# Mutating a nanobody against an EthD domain-containing protein

The starting design was a 122-residue nanobody set against an EthD domain-containing protein from Candidatus Schekmanbacteria. All structures and binding effects here were modeled, and none has been tested experimentally.

Target: MLNIIVCYRLKPEVTNEEYEKYFKQEKYPLVMSFPSVNTFKLNRVMETLEGKGTADYVGVLEIESLASYQRDRETIEFQEFLSKWITFVEPSSINVSYVEEVRI

Starting nanobody: QVQLQESGGGLVQAGGSLRLSCAASGNIDSAIMEGWYRQAPGKEREFVASIIVGYLIFYADSVKGRFTISRDNAKNTVYLQMNSLKPEDTAVYYCAVVLRLGPSLGDFKTYWGQGTQVTVSS

A model of the two together, with the target as the first chain:
């Protein structure tokens, strides 16, 4: 299973409620419209159990392939989405990983 | 209000270089994206390069390594340096800017320039 893992903190002026409204109304429908995206789950960090918290949210995007995902990123729609999303999050907190499930 | 005007297009031989400029006639300090797009006859407008302000610069795979986007804040101008030009780069090039108009999460507007023709001859 191939996934994109996105971790980030919100900007101080953006509340969880405002961000999750944006996610439900705009981000989720748009991201799911891209051909490379199979599933998209957003996880809110409720509590950091050990260590210092480095993220407010963890997004998990299941994709067909890295190549198809990169093609989606080259669309006008994706670039506009990305520019808007960056206004809600701390850019220095963003970590994006392309990961493969290690199966038993 | 913002108006964008591209310049620097023209006819150039393959392997040559051009620098496109996009001058803004208004304040674009609130820009969240500054980008270049192009449209060849009979094709859809396609992404070329973008600056996502405060984050990263992106390029389409077809131009990566040959084109460089940049901004001169003092001149309120966005540039596209195009090197190693190919006939396939022939198109009308448009600049675009996305501005944040207010504090609301949906308060954004995209402004487009009128376009400048780039023709790359073999």
């Amino acid at each position: 299973m191939l996934n994109i893992i996105v971790c980030y903190r919100l900007k101080p002026e953006v509340t969880n409620e405002e961000y999750e409204k944006y996610f439900k109304q705009e981000k989720y429908p748009l991201v799911m419209s891209f051909p490379s995206v199979n599933t998209f789950k957003l996880n809110r960090v409720m509590e950091t159990l050990e260590g210092k918290g480095t993220a407010d949210y963890v997004g998990v995007l299941e994709i067909e392939s890295l190549a198809s995902y990169q093609r989606d990123r080259e669309t006008i729609e994706f670039q506009e989405f990305l520019s808007k999303w960056i206004t809600f999050v701390e850019p220095s907190s963003i970590n994006v990983s392309y990961v493969e499930e290690v199966r038993i | 209000q913002v108006q964008l005007q591209e310049s620097g297009g023209g006819l150039v031989q393959a392997g040559g270089s051009l620098r496109l400029s996009c001058a803004a006639s208004g304040n674009i300090d609130s820009a969240i994206m500054e980008g270049w797009y192009r449209q060849a006859p009979g094709k859809e407008r396609e992404f070329v390069a973008s600056i996502i302000v405060g984050y990263l610069i992106f390029y389409a795979d077809s131009v990566k390594g040959r084109f460089t986007i940049s901004r001169d804040n003092a001149k309120n101008t966005v540039y596209l340096q195009m090197n190693s030009l190919k006939p396939e780069d022939t198109a009308v090039y448009y600049c675009a800017v996305v501005l944040r108009l207010g504090p609301s999460l949906g308060d954004f507007k995209t402004y487009w320039g009128q376009g400048t023709q780039v023709t790359v001859s073999s």

Numbering is sequential along each chain, with no antibody scheme. The nanobody lay mainly along the target's helical stretch from I76 to F88. CDR1 met Q79, S83, K84 and T87, CDR2 covered L82 and I86, and CDR3 reached E80, K84, T87 and F88. The framework touched the target's E74, I76 and Q79.

All mutations were in the nanobody. Each mutant was built on and compared with the reference, the best design up to then.

## Y55Q, Y59V, F108E

Y55 in CDR2 rested against the target's I86 and I94, Y59 grazed E74, and F108 in CDR3 lay on K84 and T87. This mutant was predicted to perform far worse than the reference. It could not be placed reliably. Swapping two contacting rings for polar groups probably cost nonpolar burial, though no single mutation could be blamed.

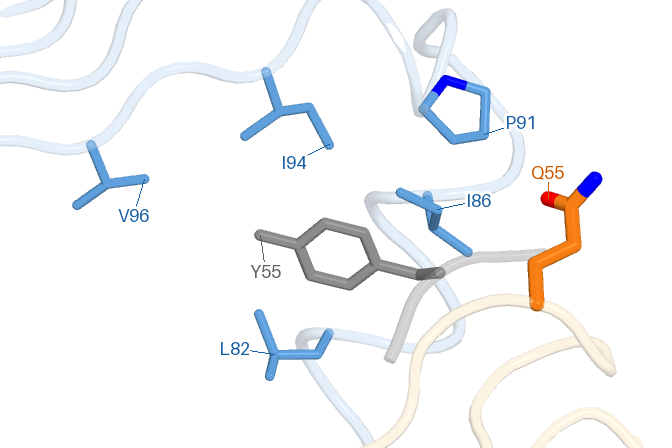
Y55Q near the target's I86, P91 and I94, with the old side chain gray, the new one orange and target residues blue. Throughout, dashed lines are the polar contacts of just the one model drawn; the description keeps to bonds found in a majority of the models.

## S50G

S50 in CDR2 hydrogen-bonded to the target's Q79. The computed verdict was a severely impaired binder, with no dependable docking arrangement. Glycine removes the hydroxyl and loosens the backbone, and either could explain the loss.

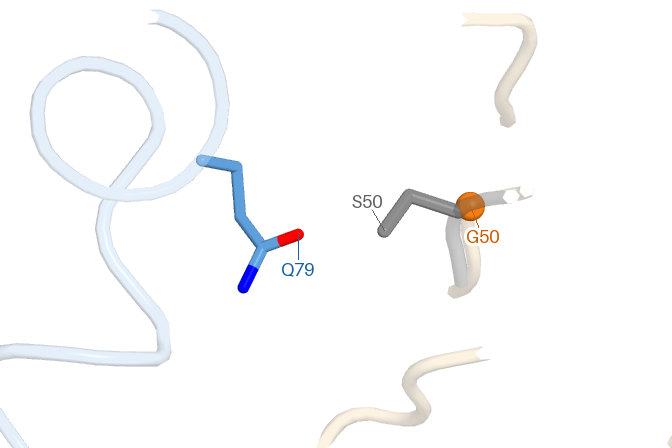
S50G beside the target's Q79, with the mutant overlaid on the earlier pose.

## M33N, L56I, G106R

M33 in CDR1 leaned on the target's Q79 and S83, L56 in CDR2 had no lasting contact, and G106 in CDR3 brushed E26. The bottom line was improved predicted binding, and this became the reference.

N33 hydrogen-bonded to Q79 and S83, I56 skimmed I86, P91 and I94, and R106 formed a salt bridge with E18 while lying against F88. The pose shifted, bringing the nanobody's V53 onto I86 and P91 and Y55 to the backbone of S92, while some older packing disappeared. Better polar pairing plausibly helped, but the credit belonged to the set.

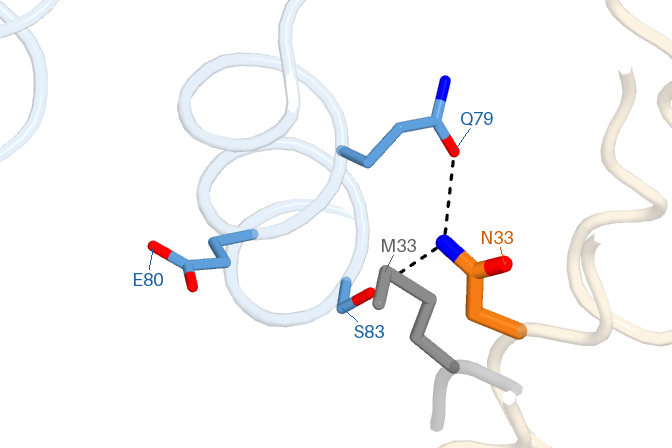
M33N beside the target's Q79, E80 and S83.

## F58L, L105R, F108R

F58 in CDR2 contacted the target's R73 and L82, while in CDR3 L105 met E13 and F108 met K84. The modeling judged this combination highly detrimental.

R108 gained a salt bridge with E80, but L58 traded L82 for Q79 and R105 made only glancing contacts. The pose moved, breaking the nanobody's N33 bond to S83 and Y37 contact with I76. The new charge pair apparently could not offset the disruption.

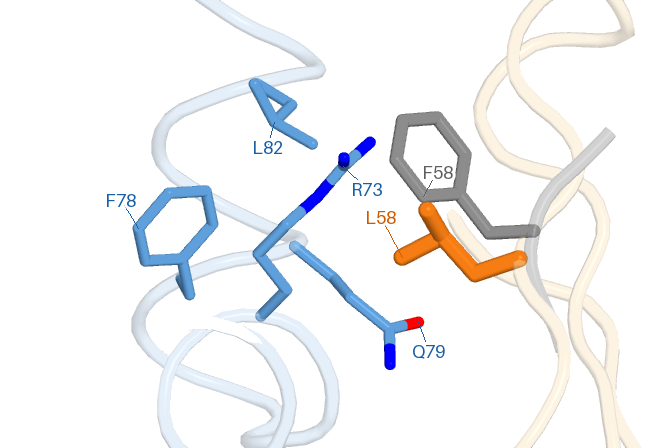
F58L among the target's R73, F78, Q79 and L82.

## R106Y

R106 paired with the target's E18 and lay against F88. Tyrosine was expected to make binding essentially no different, so arginine stayed. Y106 lost the salt bridge but contacted K84 and F88, and the nanobody's N33 gained a bond to the Q79 backbone. These gains may have balanced the loss.

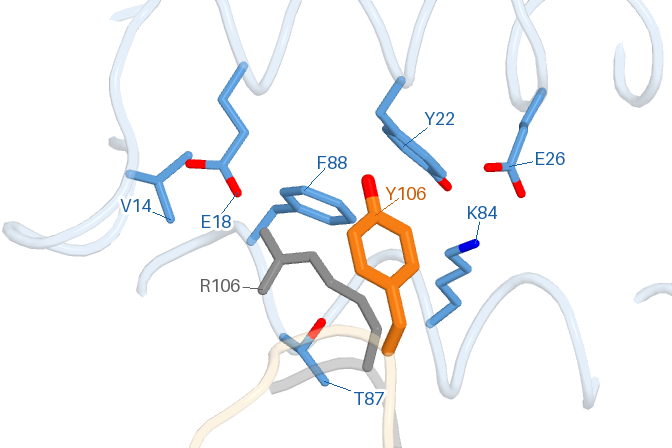
R106Y near the target's E18, K84 and F88.

## I32N, N33T, F58L

I32 in CDR1 touched the target's S83, N33 bonded to Q79 and S83, and F58 covered R73 and L82. The mutant's predicted performance fell far below the reference, and no trustworthy pose emerged. Lost nonpolar surface and threonine's shorter reach were possible causes.

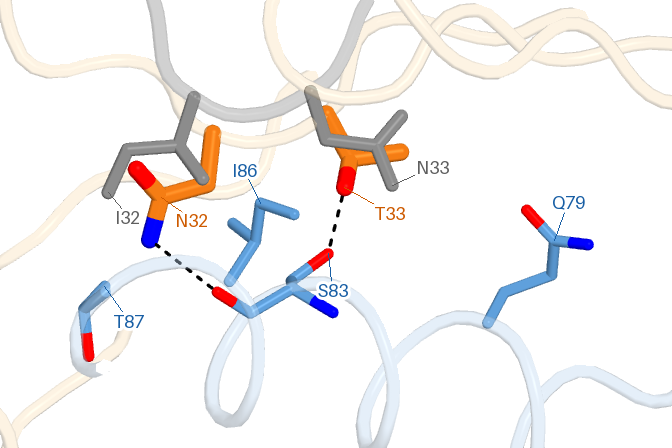
I32N and N33T beside the target's Q79, S83, I86 and T87.

## I32D, Y55F, R106F

I32 sat against the target's S83, Y55 rested on P91 and bonded to the P91 and S92 backbone, and R106 engaged E18 and F88. The prediction was a badly impaired binder.

F106 spread across Y22, E26, K84 and F88, but the salt bridge was gone. F55 kept the P91 packing without the hydrogen bonds, and D32 put a charge against nonpolar I86. Any of these could have contributed.

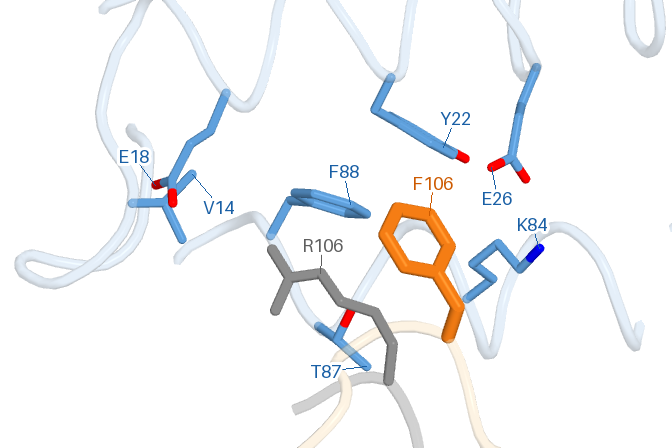
R106F near the target's E18, Y22, E26, K84 and F88.

## S50Q, I52W, Y59R

In CDR2, S50 bonded to the target's Q79, I52 covered L82 and I86, and Y59's backbone bonded to Q70. Predicted binding came out much poorer, and the model found no convincing placement. Larger side chains at 50 and 52 may have crowded the helix.

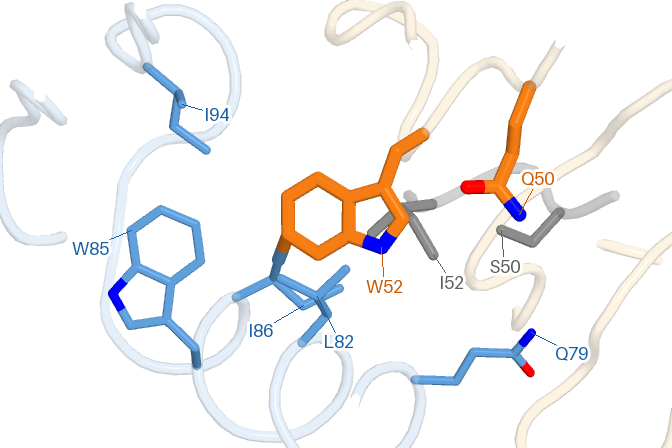
I52W and S50Q near the target's Q79, L82, W85 and I86.

## R106W

R106 still held the target's E18 and F88. Tryptophan was predicted to be detrimental. W106 touched Y22, E26, K84 and F88, yet made no salt bridge. Since tyrosine had been tolerated, lost charge alone seemed an incomplete explanation, and the larger ring perhaps fitted less comfortably.

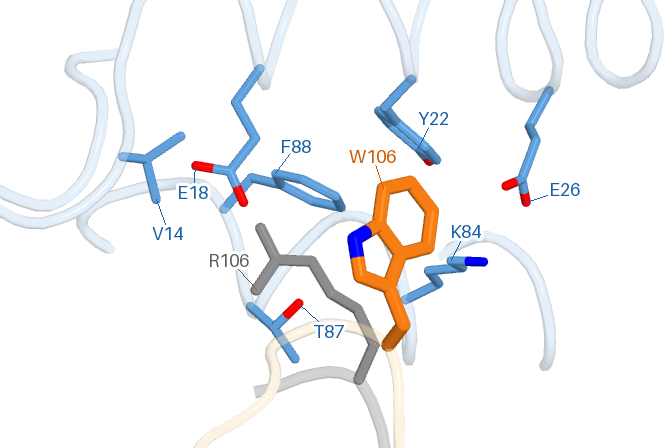
R106W among the target's E18, Y22, E26, K84 and F88.

## V98I

V98 in CDR3 only just reached the target's S83. Isoleucine was expected to make binding tighter, and the mutant became the reference.

I98 nestled against Q79, E80 and S83. Elsewhere the nanobody's R100 gained contact with T87, F108 met S83 and T110 bonded to E80, although F58 left R73. The extra carbon probably filled a gap against the helix, where even polar side chains offer carbon surface for packing.

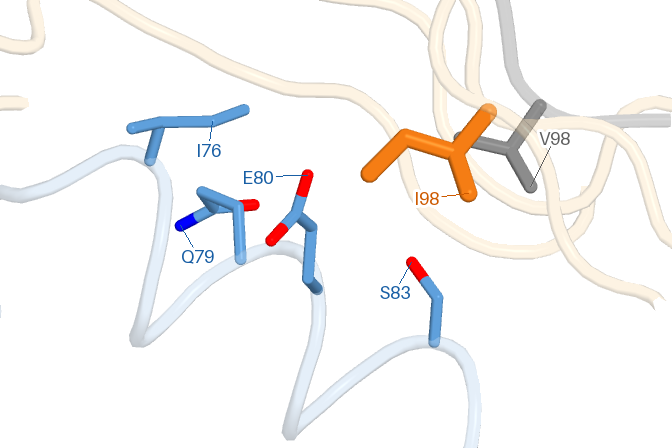
V98I beside the target's I76, Q79, E80 and S83.

## L101V

L101 in CDR3 had no persistent contact with the target. The mutant was predicted to perform on par with the reference and was not kept. V101 also stayed clear, which likely explained the indifference.

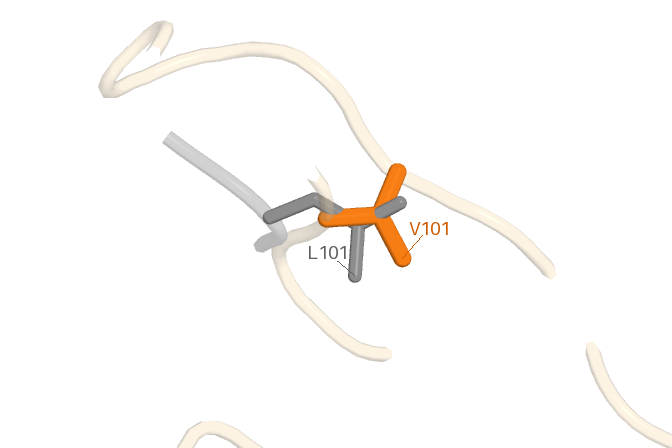
L101V, with no target residue near enough to draw.

## S30G

S30 in CDR1 made no regular contact with the target. The modeled verdict was an equivalent binder, and serine stayed. G30 made none either, so the hydroxyl seemed dispensable here.

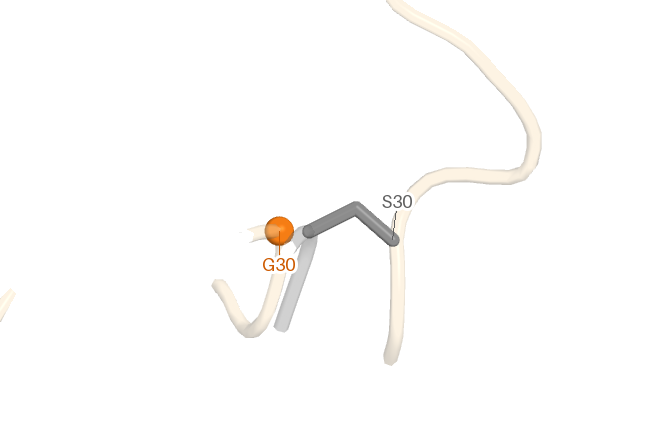
S30G, with no target residue within drawing range.

## I32T, N33S, S50H

I32 contacted the target's S83, N33 bonded to Q79 and S83, and S50 bonded to Q79. The result was poorer predicted binding.

T32 added a hydrogen bond to S83, but S33 merely brushed its partners and H50 pressed against Q79 without bonding. The nanobody's A60 also left E74. The weakened network around Q79 probably outweighed the new bond.

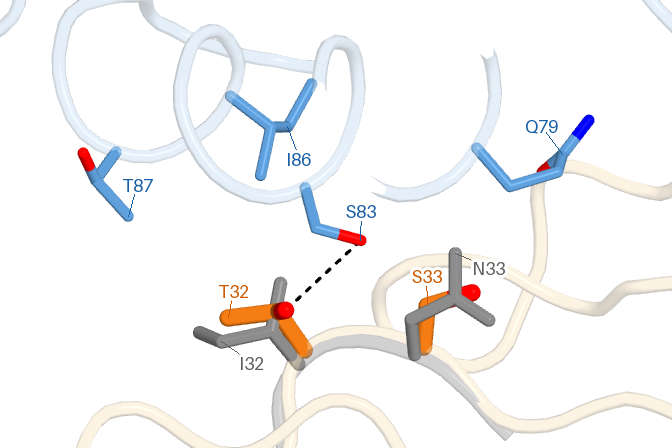
I32T and N33S near the target's Q79, S83, I86 and T87.

## I32L, I52L, F58M

I32 touched the target's S83, while I52 and F58 both rested on L82. The set was computed to be beneficial and became the reference.

L32 reached T87 as well as S83, L52 spanned L82 and I86, and M58 kept L82. The nanobody's F108 moved from S83 and T87 toward E80. Reshaping these side chains while keeping them nonpolar likely improved the fit, though their separate contributions were unknown.

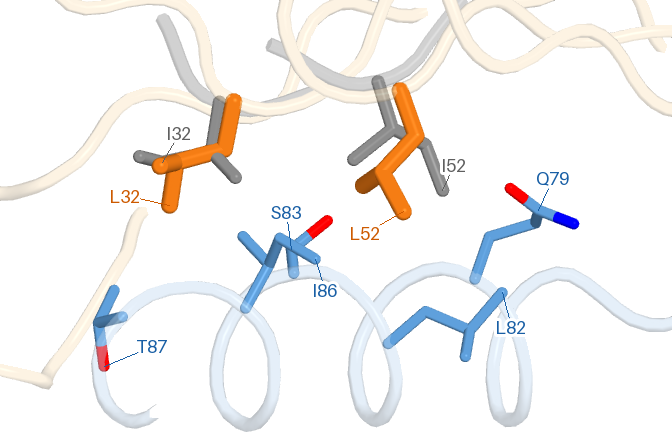
I52L and I32L beside the target's L82, S83, I86 and T87.

## L52E, Y55V, Y59H

L52 covered the target's L82 and I86, Y55 held P91 and the S92 backbone, and Y59 lightly touched E74. These mutations were expected to weaken binding.

E52 kept the packing and bonded to S83, but brought a carboxylate beside nonpolar residues. V55 lost its hold, and H59 only skimmed Q70 and E74. Charge burial and the missing tyrosine were the likeliest costs.

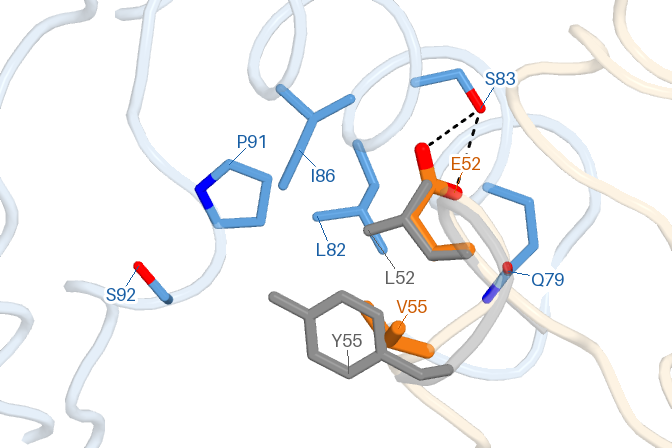
L52E and Y55V near the target's L82, S83, I86, P91 and S92.

## S50N, L52I, R100K

S50 bonded to the target's Q79, L52 lay over L82 and I86, and R100 in CDR3 contacted T87. The mutant was predicted to fare far worse than the reference.

N50 kept the hydrogen bond and K100 kept T87, while I52 only grazed Q79, L82 and I86. Looser packing may have mattered, but isoleucine had served in earlier references, and the contacts did not explain so large a drop.

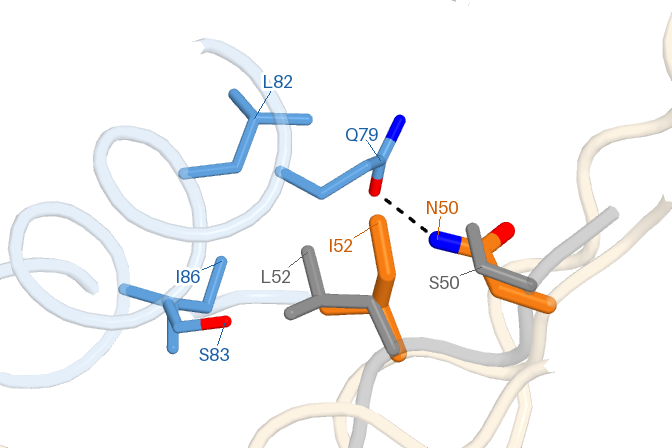
L52I and S50N beside the target's Q79, L82, S83 and I86.

## The resulting design

The best design carried I32L, M33N, I52L, L56I, F58M, V98I and G106R. It was predicted to bind far better than the start, with a confidently modeled interface.

Final nanobody: QVQLQESGGGLVQAGGSLRLSCAASGNIDSALNEGWYRQAPGKEREFVASILVGYIIMYADSVKGRFTISRDNAKNTVYLQMNSLKPEDTAVYYCAVILRLGPSLRDFKTYWGQGTQVTVSS

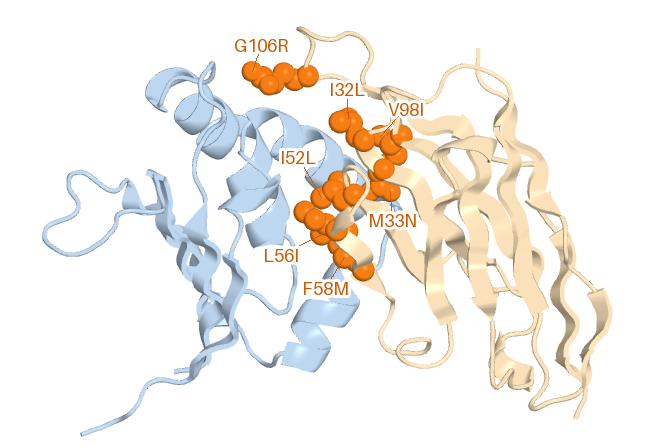
The whole final complex, with the target pale blue, the nanobody pale orange and the side chains changed from the start as orange spheres.

## What this target wants

The predictions favored small hydrogen-bonding side chains facing the target's Q79, namely the nanobody's S50 and N33, with isoleucine at 98 filling in beside them. They favored nonpolar cover along the helix: L32 over S83 and T87, L52 and M58 over L82, and L52 and V53 over I86. Tyrosine at 55 suited P91 and the S92 backbone. Most of these preferences came from combined mutations, so they were less certain than those at 50 and 98.

In CDR3, R106 linked the target's E18, T87 and F88, though tyrosine had done about as well earlier. D107 paired with K84, F108 lay on E80 and K84, and T110 bonded to E80. The framework's Y37, F47 and W112 covered the target's E74 to I76.

The predictions argued against glycine at 50 and tryptophan at 106. More tentatively, they disfavored larger residues at 50, shorter ones at 33, polar or charged replacements at 32, 52 and 108, and losing Y55. An added hydrogen bond or salt bridge did not rescue mutants that disturbed the existing fit.